Nanobody design against a DUF86 domain-containing protein

A lone tryptophan, the only one in the target's sequence, sits in a helix between a proline and an arginine. The target is a DUF86 domain-containing protein from Bergeyella zoohelcum, possibly just one domain of it, and the binder is a nanobody (VHH). All structures and effects on binding here are a model's estimates, and none is measured.

Target sequence: MRHKVGNLARVQHIVDAIDKIEIIMEDVSFESFINDFEKRLAIERLLSIIGEASNHIDEEVLFDEENATPWRSIIGLRNFLSHEYFRVDYDVIYNIAVHQMIPLRREMIRIKNKLETKG

Starting nanobody: QVQLVESGGGLVQAGGSLRLSCAASGRTYSIITMGWFRQAQGKEREFVATIYWLGGTTYYTNSVKGRFTISRDDATNTVYLQMNSLKPEDTAIYYCAAAENFGRLWDGNEKNVDYWGQGTQVTVSS

Here is the predicted structure of the unmutated complex.
Amino acid sequence: MRHKVGNLARVQHIVDAIDKIEIIMEDVSFESFINDFEKRLAIERLLSIIGEASNHIDEEVLFDEENATPWRSIIGLRNFLSHEYFRVDYDVIYNIAVHQMIPLRREMIRIKNKLETKG
Amino acid sequence: QVQLVESGGGLVQAGGSLRLSCAASGRTYSIITMGWFRQAQGKEREFVATIYWLGGTTYYTNSVKGRFTISRDDATNTVYLQMNSLKPEDTAIYYCAAAENFGRLWDGNEKNVDYWGQGTQVTVSS
């Protein structure tokens, strides 16, 4: 059960970050986003947290037979945001923050339910 | 690794439409971007359109904006290029491309492309 507890905490960290991204991005247009330094920094940090937490979840949990999520892309967000920040394309970041949170939350709920089921 | 298979090319009259498809197989969960390049006879291969898998951001070369639309189907790991209002200058071999990195495809840097399809011919007659 040690893997389930550790994995479950990381899943909760991802869900918490998703919650914050959704609050921050509520009714936010692309133009508003690129003109709001605080939102950009907050979203970049939260996406980096999602990538970091994902990197610490066991592969067998992330890449099960029902996996529909591009986990290598998600894990890569941390490296991308920390090593290429000066070339950050804000419409890519904006579109991830606006469009990817619903499917990622759905995947996290599926994984959470699986981890909470005793085997 | 990843294999890309294009389809949908052919001969069409100017002003017509075609829809290209590119199905990805293999380790498709590693793909970050997919897109299309084209090569007219005697010319260098050029970027046409790309889509980021996360968030769905798209980029187009200027000559196709408003006429071409790239889209994706996550369930089948397929990317589409809907080509409307075709012109004779759109005649080319169209190549599907995929990258496992966040590098830009749309600035013309083919070095960021990790996988190429075999190409499908599009011929637009006047």

Residues are numbered sequentially along each chain, not by an antibody scheme. Replacements are always in the nanobody. Each mutant is made from and compared with the incumbent, the best design so far. The first incumbent is the starting nanobody, which the model cannot place reliably on the target.

Mutant 1. L54Q and Y59V change two CDR2 residues that have no established target partners. The result is a predicted loss. The mutant's placement is also uncertain, so contacts cannot say whether the polar amide or the missing ring is responsible.

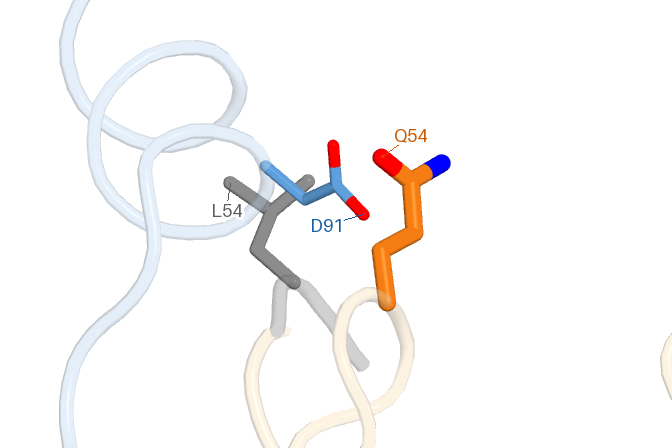
L54Q near target D91, with the old binder laid onto the new pose; in close-ups the old side chain is gray, the new one orange and target residues blue. These views use one predicted model apiece and draw its polar contacts as dashes; the text goes by what most predictions agree on, which may be fewer bonds.

Mutant 2. L54H in CDR2 comes with R104G in CDR3, and neither original residue has a known contact. The calculation disfavors the pair. Glycine removes a positive charge and loosens the backbone, but without a dependable pose neither effect can be tied to the outcome.

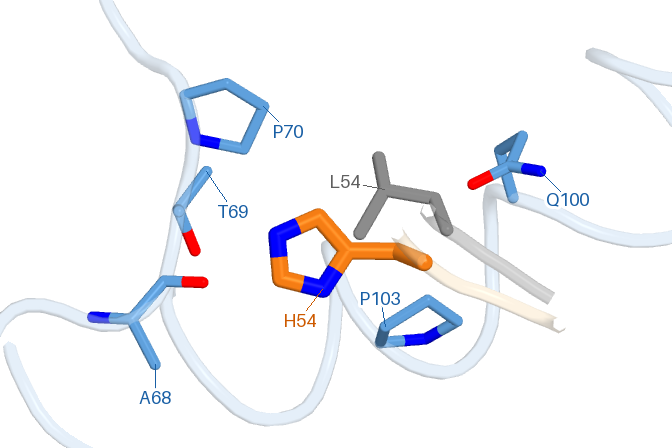
L54H with target A68, T69, P70, Q100 and P103, the old binder laid onto the new pose.

Mutant 3. I31H in CDR1 and F102A in CDR3 replace two hydrophobic side chains whose partners are undefined. This is expected to reduce affinity. The complex stays unresolved, so the removal of nonpolar surface is only a possible explanation.

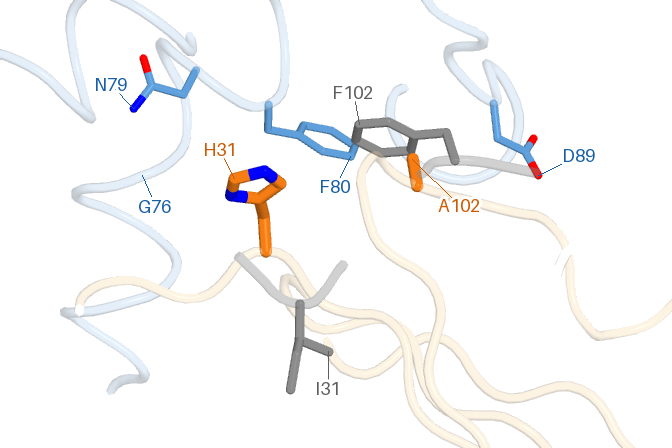
F102A and I31H with target G76, N79, F80 and D89, the old binder laid onto the new pose.

Mutant 4. Y29E puts an acid in CDR1, and G55L adds a branched side chain to CDR2. Neither old residue can be assigned a contact. A predicted loss follows, with no trustworthy interface to account for it.

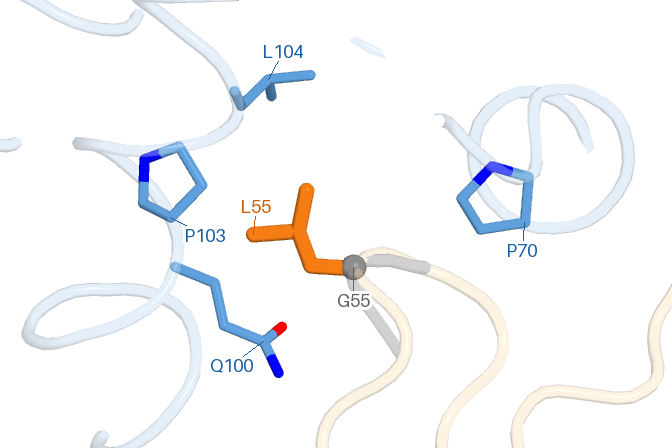
G55L with target P70, Q100, P103 and L104, the old binder laid onto the new pose.

Mutant 5. R27T, G55D and F102Y alter one residue in each of CDR1, CDR2 and CDR3, all without known partners. The combination is disfavored by the calculation, and its docking remains doubtful. It makes the nanobody more negative and adds a ring hydroxyl, but these effects cannot be separated.

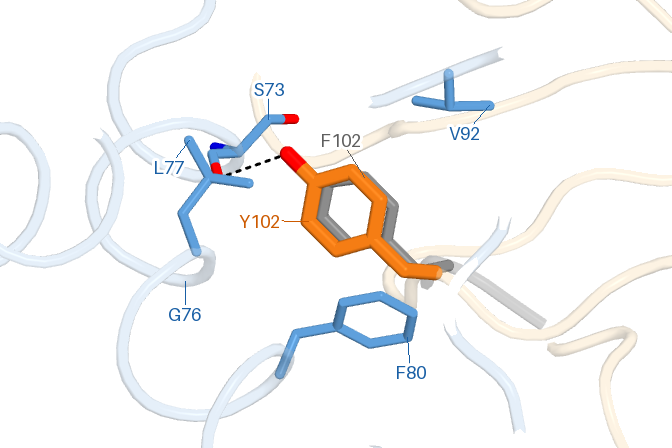
F102Y with target S73, G76, L77, F80 and V92.

Mutant 6. I31V shortens a CDR1 side chain, while R104Y trades a CDR3 charge for an aromatic ring. What the originals touch is unknown. Affinity is expected to fall, and the model again offers no firm contacts to explain why.

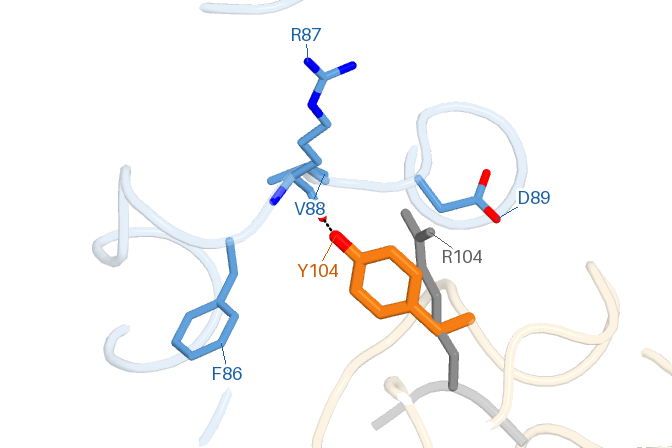
R104Y with target F86, R87, V88 and D89.

Mutant 7. L54F and Y59W enlarge two CDR2 residues, and D107Y replaces an acid in CDR3. None of the old side chains has a defined partner. Together they give a predicted loss. Large rings can bury much surface when a matching recess is available, but here they yield no settled pose.

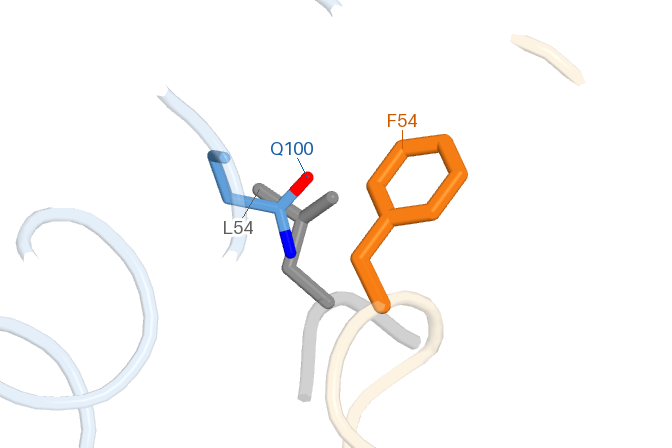
L54F near target Q100, the old binder laid onto the new pose.

Mutant 8. R27M removes a charge from CDR1, and W53N exchanges a bulky CDR2 ring for a small amide. Contacts for both original residues are undetermined. The calculation prefers the incumbent. With the mutant equally hard to place, the cause stays open.

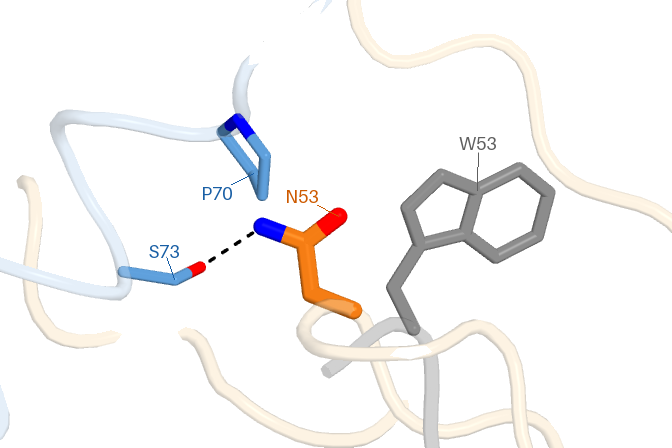
W53N with target P70 and S73.

Mutant 9. L54I and G55A are conservative replacements at adjacent CDR2 positions with no assigned contacts. They are expected to reduce affinity. Both restrict the backbone somewhat, which could matter in a loop, although no reliable complex is available to support that reading.

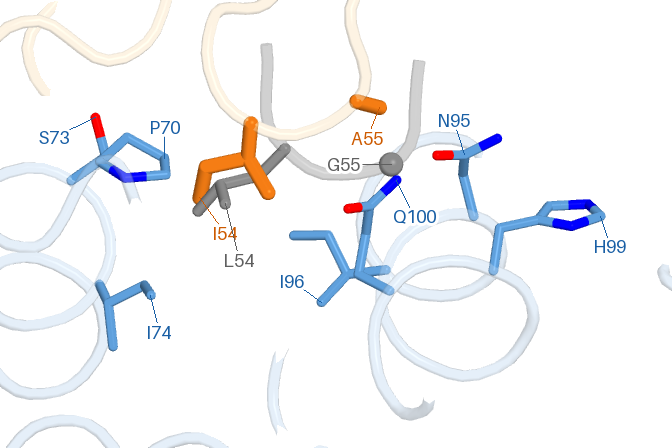
L54I and G55A with target P70, S73, I74, N95, I96, H99 and Q100.

Mutant 10. L54D and G55D put acids at the same two CDR2 positions, whose partners are still unknown. The outcome is a predicted loss. Carboxylates are costly to bury without a countercharge or hydrogen-bond donors, but the pose is too uncertain to show whether that applies.

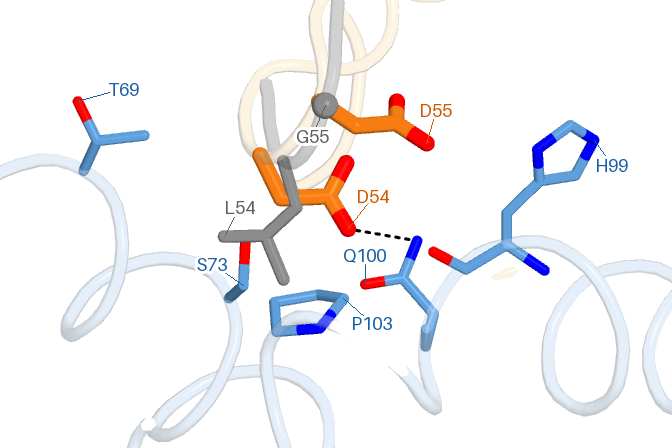
L54D and G55D with target T69, S73, H99, Q100 and P103, the old binder laid onto the new pose.

Mutant 11. G55Y in CDR2 and R104Y in CDR3 introduce tyrosines where no contacts are established. This mutant is disfavored by the calculation and has no clear binding mode. As in mutant 6, R104Y has a companion, so its own effect is unknown.

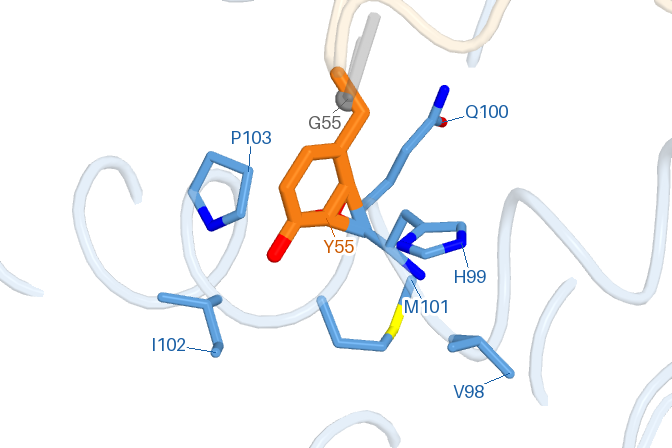
G55Y with target V98, H99, Q100, M101, I102 and P103, the old binder laid onto the new pose.

Mutant 12. Y59L in CDR2 and D107F in CDR3 remove a hydroxyl and a carboxylate, neither with an identified partner. Reduced affinity is expected. The more hydrophobic surface brings no credible docking, and the starting nanobody remains the incumbent.

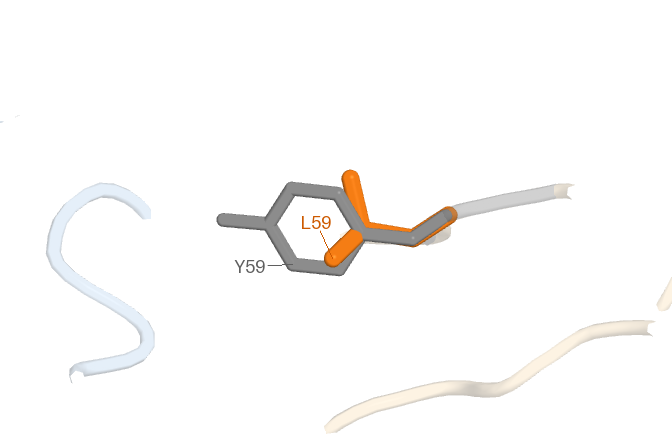
Y59L, the old binder laid onto the new pose, with no target residue close enough to be drawn.

Mutant 13. T28L and S30N in CDR1 accompany W106R in CDR3. None of the old residues has a known contact. The result is a predicted gain, and all three are carried forward in a new incumbent. The model now places the nanobody with confidence: its R106 forms a salt bridge with target D89, and its N30 rests against target R72, while its L28 has no consistent partner. A positive charge meeting an acidic loop residue plausibly helps fix the orientation, though no replacement is tested alone.

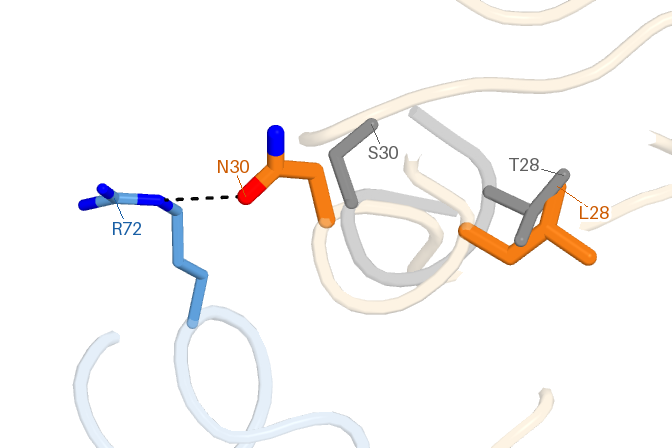
S30N and T28L with target R72.

Mutant 14. I32P changes a CDR1 residue that lies against target S73. Y59R replaces a CDR2 tyrosine that hydrogen-bonds to target D91 and touches both it and V92. The calculation strongly disfavors the pair, and the defined pose disappears. Arginine might seem a natural partner for D91, but a flexible chain may be a poor substitute for a ring that offers both packing and a hydrogen bond. The proline's share is unknown.

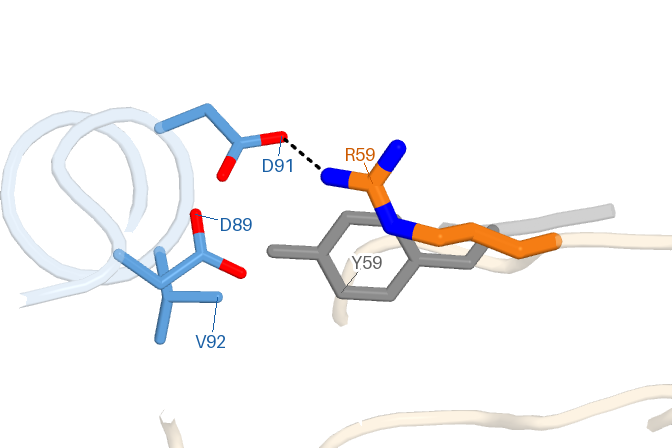
Y59R with target D89, D91 and V92.

Mutant 15. I31F in CDR1 and G55A in CDR2 enlarge residues that hydrogen-bond through backbone atoms, I31 with target S73 and G55 with target Q100. A large predicted loss results, and the nanobody can no longer be placed reliably. Such bonds need a close approach, so one inference is that this pose lacks room for extra bulk at one or both positions.

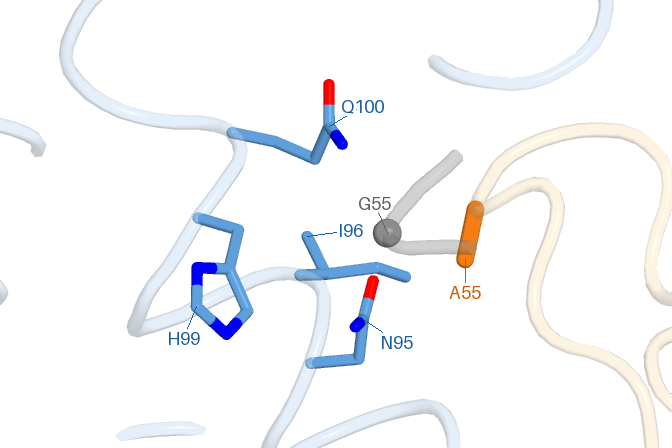
G55A with target N95, I96, H99 and Q100.

Mutant 16. I31F is paired with Y59R. In the incumbent, I31 has its backbone hydrogen bond with target S73, and Y59 engages target D91 and V92. Affinity is expected to drop sharply, and the docking becomes uncertain again. Each replacement has now fared badly with two different companions on this incumbent, which casts suspicion on both without isolating either. Mutant 13 stays in place.

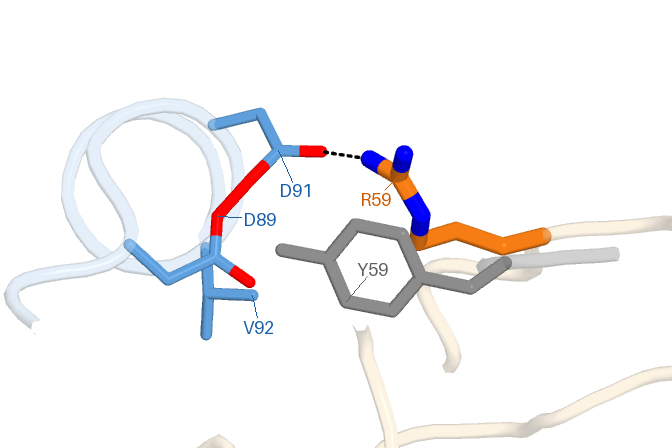
Y59R with target D89, D91 and V92.

Mutant 17. I32P in CDR1 is combined with F102Y in CDR3. The old I32 touches target S73, and the old F102 sits against target L77 and F80. The calculation strongly favors this mutant, which becomes the incumbent. P32 keeps the contact with S73. Y102 still meets L77 and F80, adds contacts with target S73 and G76, and hydrogen-bonds to the S73 backbone.

The pose also shifts. Nanobody L28 reaches target F63, N30 reaches target P70, and E100 forms a salt bridge with target R72. Nanobody G55 loses its bond to target Q100, and Y59 leaves target V92. Tyrosine plausibly suits this spot because it keeps the ring packing while adding a polar anchor, and proline may stiffen CDR1. Each appeared earlier in a disfavored mutant (5 and 14), so the credit belongs to the pair on this background.

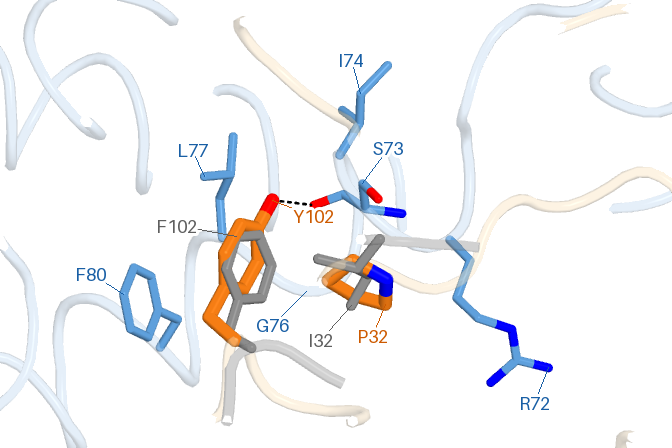
F102Y and I32P with target R72, S73, I74, G76, L77 and F80.

Mutant 18. I31F and G55A are applied to the new incumbent. Here I31 only grazes target R72 and S73, and G55 makes faint contact with target N95, I96, H99 and Q100. The pair gives a predicted gain and is kept. F31 lies against R72 and has a backbone hydrogen bond with S73, while A55 meets N95. Nanobody R27 gains contact with target F63, L28 gains target W71, and N30 forms a backbone-to-backbone hydrogen bond with S73. In exchange, nanobody L54 leaves target S73 and L77, and T57 loses a hydrogen bond to N95.

These same replacements gave a large predicted loss in mutant 15. The shift that came with P32 and Y102 probably opens space that the larger side chains can fill.

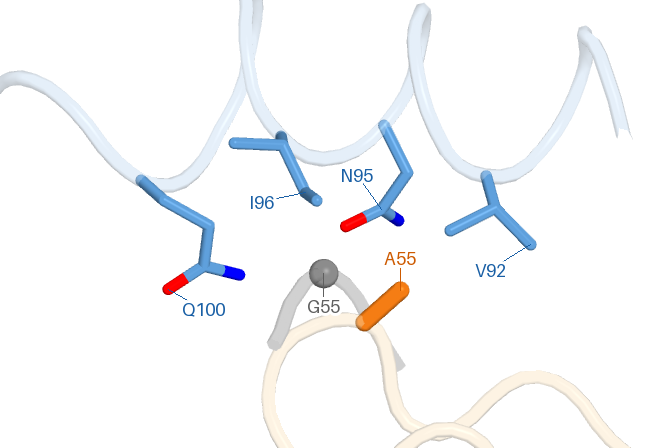
G55A with target V92, N95, I96 and Q100.

Mutant 18 is the best design overall, with a confidently modelled interface and a large predicted gain over the start. It carries T28L, S30N, I31F, I32P, G55A, F102Y and W106R.

Final nanobody: QVQLVESGGGLVQAGGSLRLSCAASGRLYNFPTMGWFRQAQGKEREFVATIYWLAGTTYYTNSVKGRFTISRDDATNTVYLQMNSLKPEDTAIYYCAAAENYGRLRDGNEKNVDYWGQGTQVTVSS

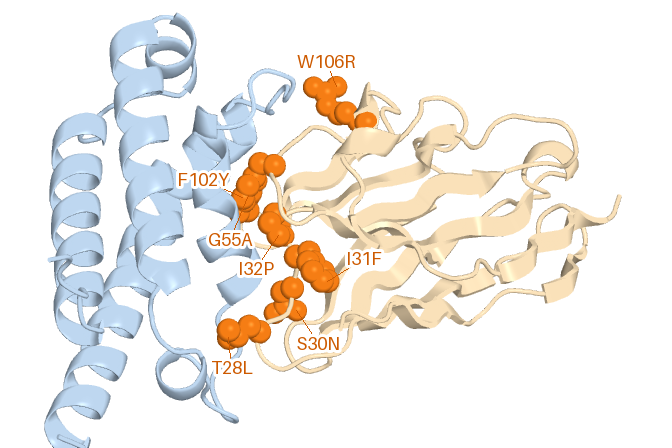
The whole final complex, with the target pale blue, the binder pale orange and side chains that differ from the start as orange spheres.

On the target's helical face, the predictions favor an aromatic ring with a hydrogen-bond donor. Nanobody Y102 fills this role, covering target G76, L77, F80, V92 and I96 while bonding to the S73 backbone. Nearby, target R72 and S73 take a close-fitting CDR1, with backbone hydrogen bonds at nanobody L28, N30 and F31 and packing from F31 and P32. Nonpolar side chains extend the interface: nanobody L28 meets target E59 and W71, W53 meets target P70, L54 meets target I74, I96 and Q100, and the small A55 meets target N95.

Around this core, the modelled interface pairs opposite charges. Target D89 takes nanobody R104 and R106, target R87 takes D107, and target R72 takes E100, although R104 also sits near the like charge of R87. Nanobody Y52 and Y59 hydrogen-bond to target D89 and D91, respectively.

The predictions argue for caution in replacing nanobody L54, Y59, R104 or D107. Every mutant that does so is disfavored, though always with other replacements and mostly before a pose is defined. They also argue against adding bulk where a backbone already lies tight against the target. F31 and A55 are favored only with P32 and Y102 in place, so a rejected pair can be worth revisiting after the pose moves.